Side-chain changes in a nanobody against a PTS EIIB protein

The surface that this nanobody covered had two neighbouring parts: a loop with exposed backbone and a mix of charged and nonpolar side chains, and a largely hydrophobic patch on the helices beside it. It belonged to a PTS EIIB type-4 domain-containing protein from Bacillota.

Target sequence: MKNVFVRIDDRLLHGQVVVSWIPYLRAKEVVIADDEYANDEFISELIKSSGPEGVIVHVKTIDETAAYLSDDNQNKILVLLRSIEGIKKLIKKTKISSINIGGVGAAQGRKRYYNSIHLSDDELNILNDIANDNIYVEIRILPKDKAIIIKGN

Starting nanobody: EVQLVESGGGLVKPGGSLRLSCAASGFTFSDYLMAWFRQAPGKEREFVSAINPSGKTLYVDSVKGRFTISRDNAKNSLYLQMNSLRAEDTAVYYCAASESYVVVEGRIQYWGQGTLVTVSS

Structure prediction before any mutation:
Amino acid sequence: MKNVFVRIDDRLLHGQVVVSWIPYLRAKEVVIADDEYANDEFISELIKSSGPEGVIVHVKTIDETAAYLSDDNQNKILVLLRSIEGIKKLIKKTKISSINIGGVGAAQGRKRYYNSIHLSDDELNILNDIANDNIYVEIRILPKDKAIIIKGN
Amino acid sequence: EVQLVESGGGLVKPGGSLRLSCAASGFTFSDYLMAWFRQAPGKEREFVSAINPSGKTLYVDSVKGRFTISRDNAKNSLYLQMNSLRAEDTAVYYCAASESYVVVEGRIQYWGQGTLVTVSS
């Protein structure tokens, strides 16, 4: 079993992730997988400096993240992506067995799907396609919440 | 309605000190990363300092050792103590709030209107 937890959260690293998900997972590392931020040295340094005590925060491109996850890691790693489009790229480059949908806010073209999670038709199709490839896809905002499973077609 | 109201700006001589305050309302202050940005005339707005909900701080290199950010969650207030002020610190200083710990201008949810700091002989 991999020590990797992959979450889509459009706020990336924020207070609720810090106080709930990081302790729940016992994560020692957080990888912000984002091509835009990874290619900006100033933004990357600010993000890396934002983590809680005892947790290393990385900022990596999608390709760098895939390479990092391919290593046999002893630490528990929380991977954060801001979008469903980003996760589509990641799963093409490395084997991911599960995906948590935790933050996808309201935006033009999205409909409320469950609680605060909003999805466009295209985004839902992407998630269904991922689930059809035998990847576990859940909506779960907090660790204590009951998961809503996207089963595919 | 969210409001961020800065105060404490003014005219000060080089080497002097000022303390900026930002009073926040309309959101759960203790959940937010709070930051100061500044904009000198004719320049882009730049990051100065941030403090996350747990109290961890970050400073741009040009102000390290001279500026101290702090917050009082009970008073919904953010502060910036500015010591050893220099002419290049002259700018409008903005209070900023973000739910995300990604401290970039495009990720800031709320901005104050700014307070002017002038460092001049």

All structures here were predicted by computer, and every outcome was calculated from the modelled interface rather than measured. Residues are numbered sequentially along each chain, not by an antibody scheme.

At the start, the nanobody's CDR3 lay along the target loop from D10 to H14 and reached the helical residues Y37, I43 and I47. CDR2 sat by target L46, S49 and G51, while framework residue F47 rested on target F42 and L46. Each variant was made from, and compared with, the best design up to that point, which we will call the working design.

1. Y101M, in CDR3, was predicted to impair binding. The tyrosine had lain against target L13, H14, G15 and V18, with its backbone hydrogen-bonded to S50 and to the backbone of L13. Methionine offers a flexible chain in place of a broad ring, which may have suited that surface less well, but the variant could not be placed reliably on the target.

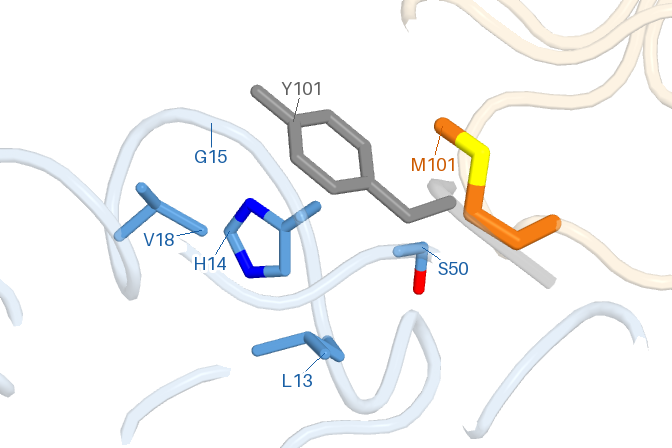
Y101M is shown with the old side chain in gray, the new one in orange, and target L13, H14, G15, V18 and S50 in blue. Each close-up shows one of several predicted models, with close polar atoms joined by dashes; the text follows the consensus of the predictions, so the two can differ.

2. With E99W, also in CDR3, computed binding went down. The glutamate had formed a salt bridge with target R11. No trustworthy arrangement emerged for the tryptophan, so lost charge and added bulk both remained possible causes.

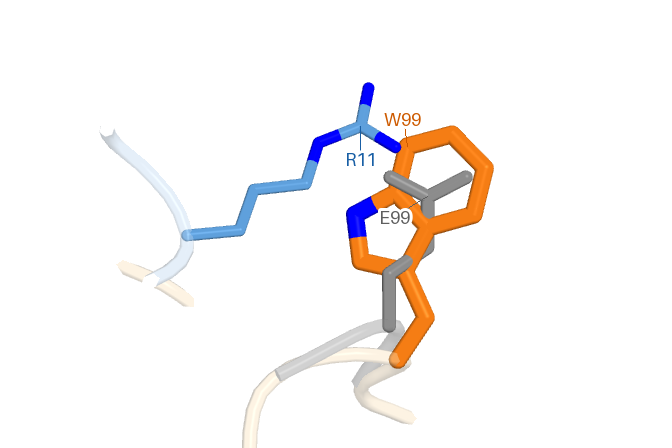
E99W is shown beside target R11.

3. The CDR3 pair V103Y/R107W came out behind in the prediction. V103 had only grazed target L46, while R107 had hydrogen-bonded to the backbone of target D10, close to the like charge of target R82. Two large rings may have been hard to accommodate, but the modelled complex was uncertain, and neither change could be blamed individually.

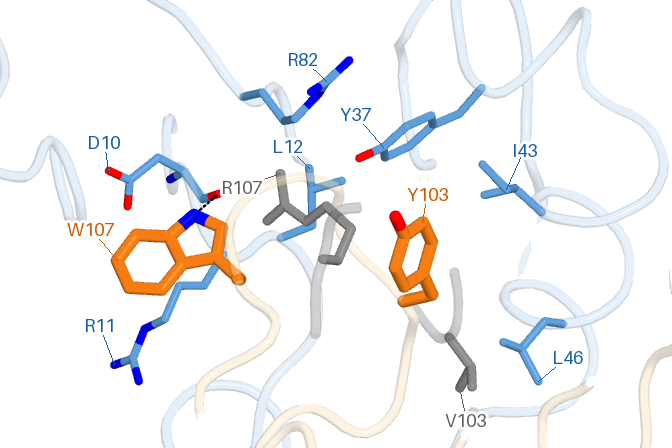
V103Y/R107W is shown among target D10, R11, L12, Y37, I43, L46 and R82.

4. V103P was predicted to stabilize the complex. Where valine had scarcely reached target L46, proline settled against it. Proline's compact nonpolar ring suits a leucine neighbour, and its restricted backbone may also have steadied CDR3. This variant became the working design.

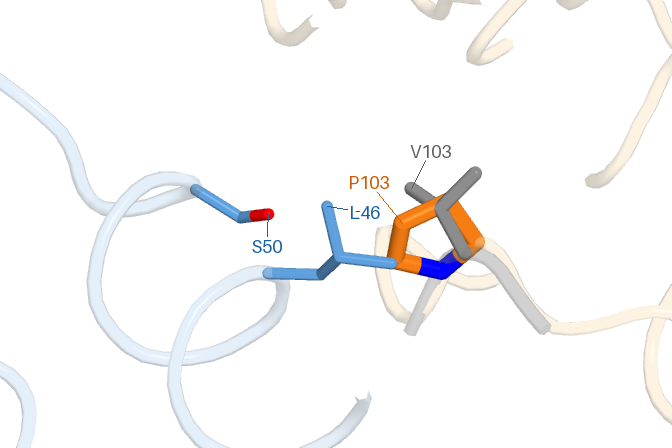
V103P appears with target L46 and S50.

5. Y101L was predicted to be strongly deleterious. It removed the ring that had covered target L13 through V18, and the prediction gave no dependable picture of the leucine's contacts. Since leucine is also hydrophobic, the result suggested that this site was sensitive to shape as well.

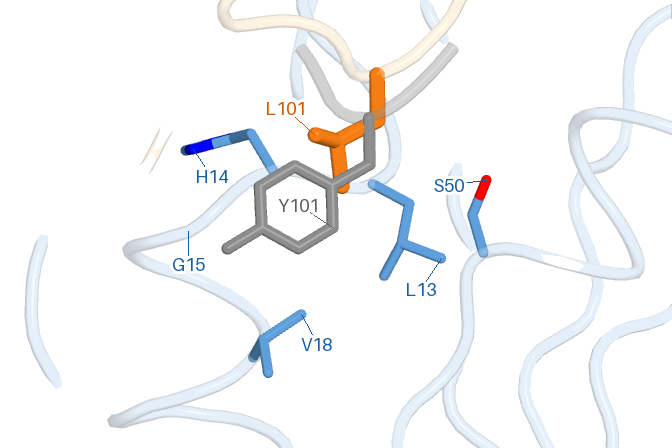
Y101L is shown against target L13, H14, G15, V18 and S50.

6. For L58Y, in CDR2, computed binding went down sharply. In the working design, the leucine had rested against target S49. The longer, rigid tyrosine may have crowded the helix there, although the variant's placement was too uncertain to show it.

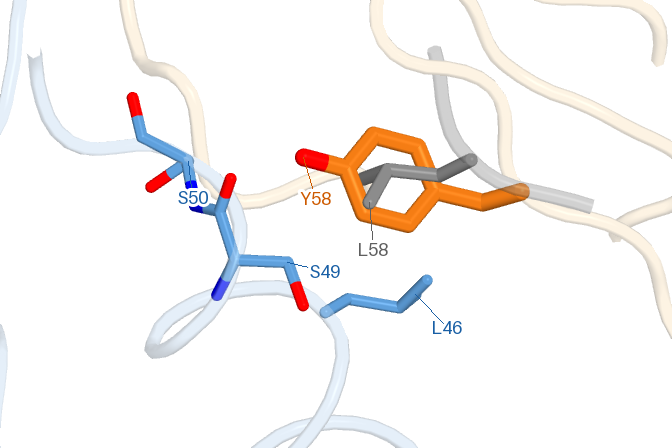
L58Y appears beside target L46, S49 and S50.

7. R107M was predicted to improve binding greatly. Arginine had by now been leaning on target Y37 and hydrogen-bonding to both Y37 and the D10 backbone, but its positive charge had remained near target R82. Methionine gave up those bonds and nestled against L12, Y37 and R82 itself. Elsewhere, binder Y101 lost its backbone bond to target S50, and binder V102 lost touch with Y37. Replacing charge repulsion with nonpolar contact probably outweighed these losses. The change joined V103P in the working design.

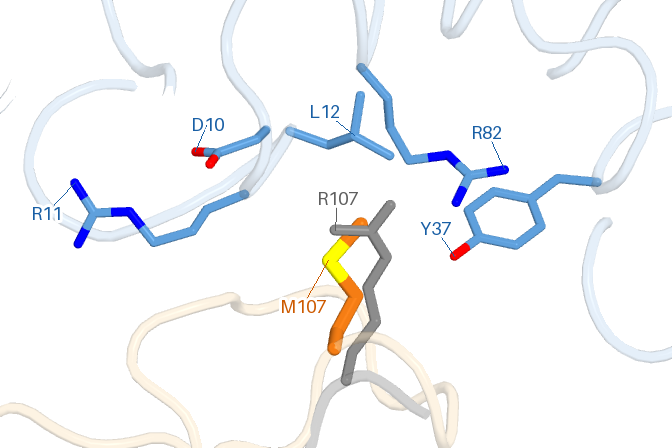
R107M is shown with target D10, R11, L12, Y37 and R82.

8. Y101S came out far behind in the prediction. Serine kept the backbone hydrogen bond to target L13 and touched S50, but the packing against L13, H14, G15 and V18 was gone. Among other adjustments, binder K56 lost its bond to the backbone of target G51. The backbone pairing at position 101 was apparently not enough without a side chain to cover the adjoining surface.

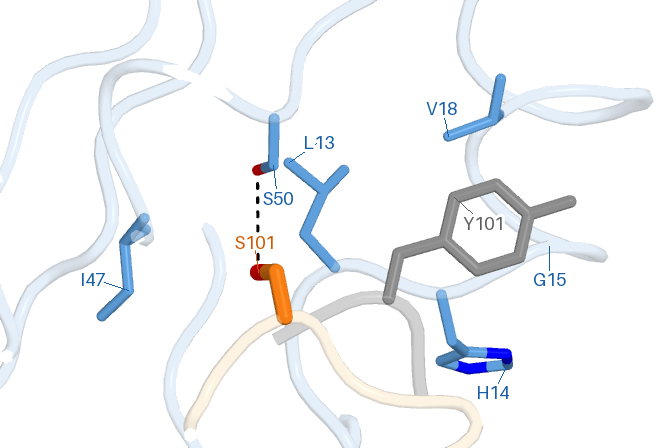
Y101S appears among target L13, H14, G15, V18, I47 and S50.

9. K56R/Y101N was predicted to destabilize the complex severely. In CDR2, lysine's hydrogen bonds to the backbone of target S49 and G51 gave way to an arginine that formed a salt bridge with E45 and lay on L46. Asparagine at 101 touched only target S50, without the bond to L13. The nanobody shifted as well, drawing its F47 off target F42 and L46. The new salt bridge evidently did not make up for all this, though the variant could not separate the effects of the two changes.

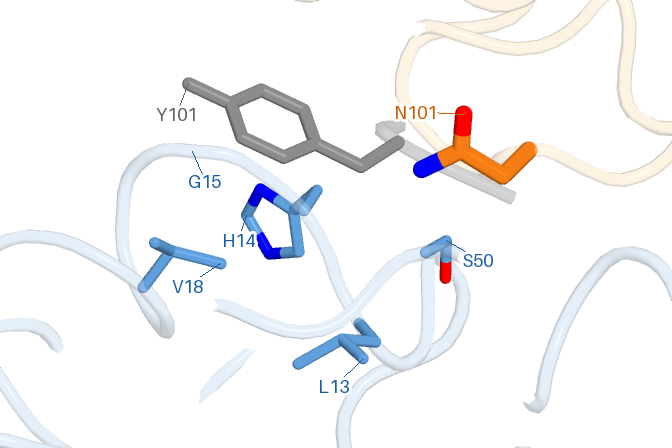
Y101N is shown with target L13, H14, G15, V18 and S50.

10. E99Q was predicted to be neutral. Glutamate's salt bridge and packing with target R11 became a hydrogen bond from glutamine, and binder M107 lost contact with target R82. A polar side chain of similar size thus seemed sufficient, which suggested that the earlier tryptophan had suffered from something other than lost charge alone. The working design kept E99.

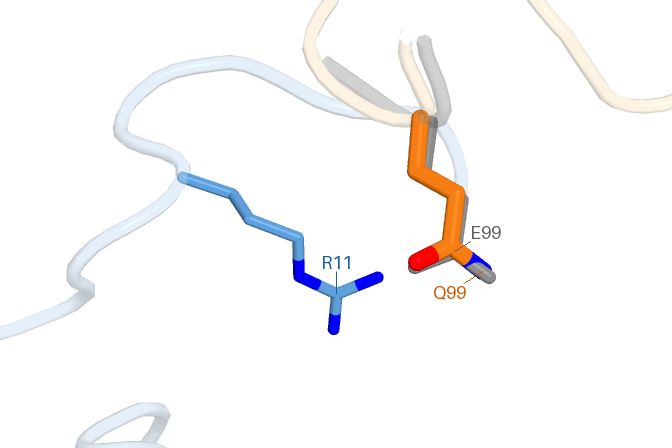
E99Q appears next to target R11.

11. With S100Y/M107W, computed binding fell steeply. The small serine in CDR3 had sat against target R11 and hydrogen-bonded to the backbone of R11 and L13, while methionine had fitted against L12, Y37 and R82. Bulky rings may have disrupted either fit, but there was no reliable model of the complex to tell which.

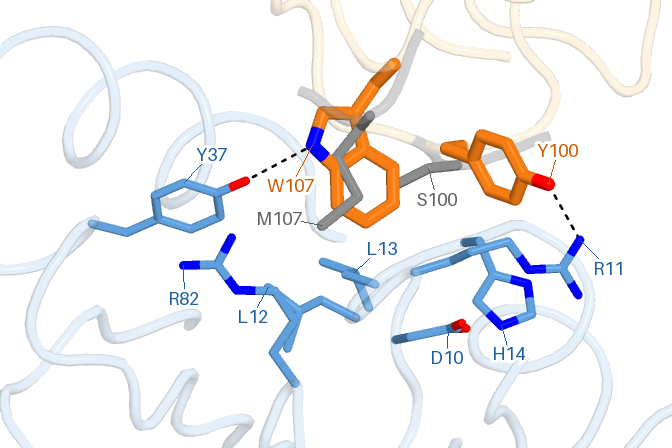
S100Y/M107W is shown with target D10 through H14, Y37 and R82.

12. Y101N on its own was predicted to impair binding severely. Asparagine again touched target S50 and lost both the L13 backbone bond and the surface that tyrosine had covered. The nanobody moved: its V102 reached target Y37, but its F47 left target L46 and its K56 let go of S49 and G51. This change was therefore sufficient for a large predicted loss without K56R.

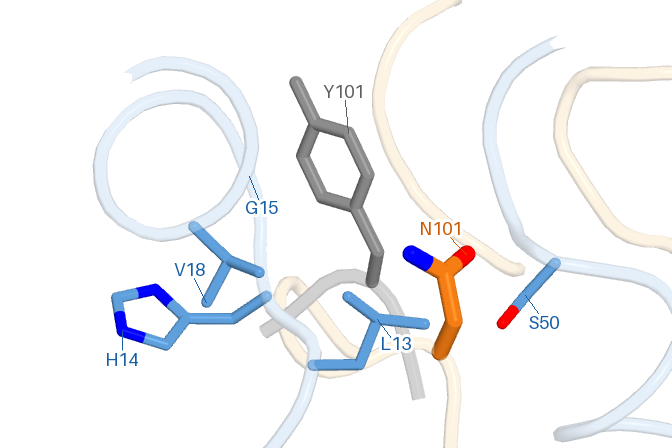
Y101N appears against target L13, H14, G15, V18 and S50.

13. Y101M, now in a design carrying P103 and M107, was again predicted to be deleterious. This time the contacts could be read. The methionine's backbone bonded to target L13 and S50, but its side chain did not reproduce the ring's packing on L13, H14, G15 and V18. As with serine, that missing coverage was the likely cost.

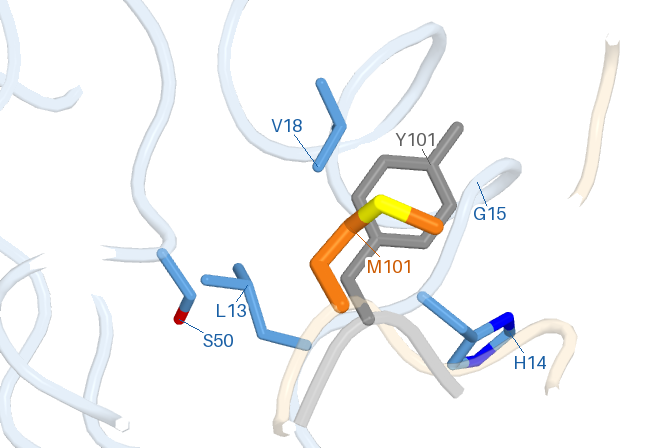
Y101M is shown beside target L13, H14, G15, V18 and S50.

14. Y101W/V102I came out ahead in the prediction. Tryptophan preserved the backbone bond to target L13 and lay against H14 and V18, though it no longer covered L13 or G15. Isoleucine kept valine's contacts with target L12 and I47 and added L13. The two may have shared the surface more effectively, with the longer aliphatic chain picking up what the ring had left, but neither change was tested alone. Both entered the working design.

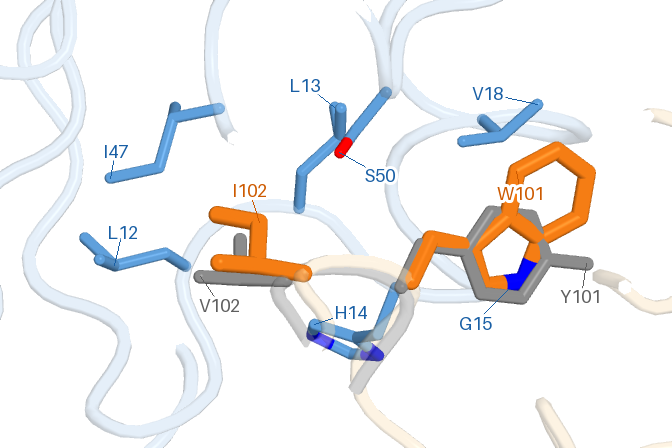
Y101W/V102I appears among target L12, L13, H14, G15, V18, I47 and S50.

15. The CDR2 pair N52D/L58N was predicted to destabilize the complex. N52 had just brushed target S50, and aspartate made no consistent contact. At 58, asparagine traded leucine's packing on target S49 for a hydrogen bond to it and contact with L46. These contacts did not readily explain the loss, and the pair was not kept.

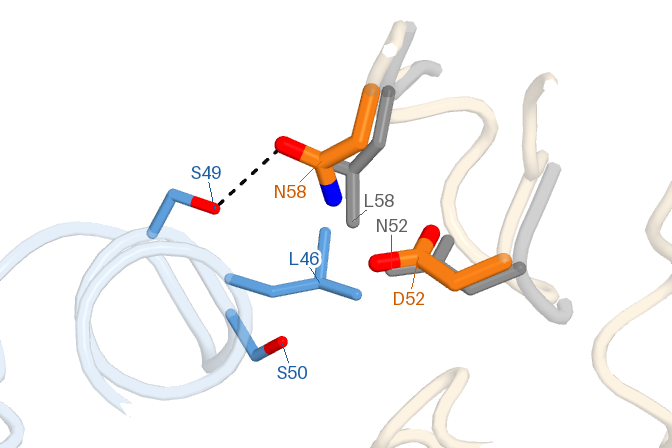
N52D/L58N is shown with target L46, S49 and S50.

The best design overall carried Y101W/V102I/V103P/R107M. Its predicted binding was far better than that of the start, and its interface was modelled with confidence.

Final nanobody: EVQLVESGGGLVKPGGSLRLSCAASGFTFSDYLMAWFRQAPGKEREFVSAINPSGKTLYVDSVKGRFTISRDNAKNSLYLQMNSLRAEDTAVYYCAASESWIPVEGMIQYWGQGTLVTVSS

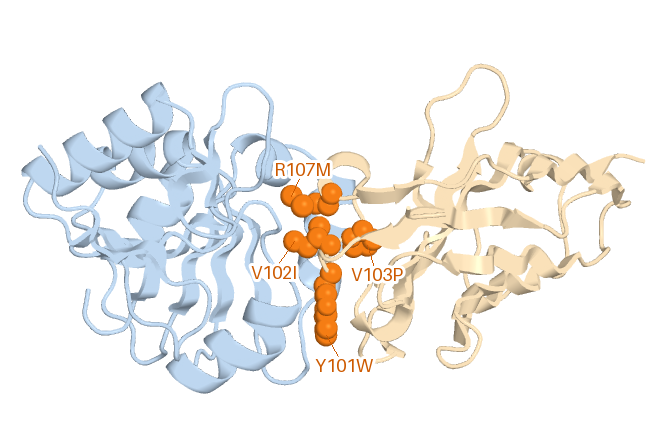
The whole final complex is shown with the target in pale blue, the nanobody in pale orange, and the side chains that differ from the start as orange spheres.

So what did this target want from a binder? The predictions favored a CDR3 that hydrogen-bonded to the target loop's backbone, through binder S100 and the backbone of residue 101, and covered the surface around it. They favored a large aromatic at 101 over target H14 and V18: tyrosine, or tryptophan together with isoleucine at 102 against L12, L13 and I47. They also favored proline at 103 against target L46 and an uncharged, flexible methionine at 107 beside L12, Y37 and R82. At 99, either glutamate or glutamine served as a partner for target R11. Around this core, the best design kept F47 and V60 on target F42, V104 on Y37 and I43, L58 on S49, and K56 bonded to the backbone of S49 and G51.

The predictions argued against small, polar or aliphatic replacements for the ring at 101, and against a positive charge at 107 near target R82. They also disfavored tryptophan at 99, tyrosine at 58, and the aromatic pairs tried at 100 and 107 or at 103 and 107.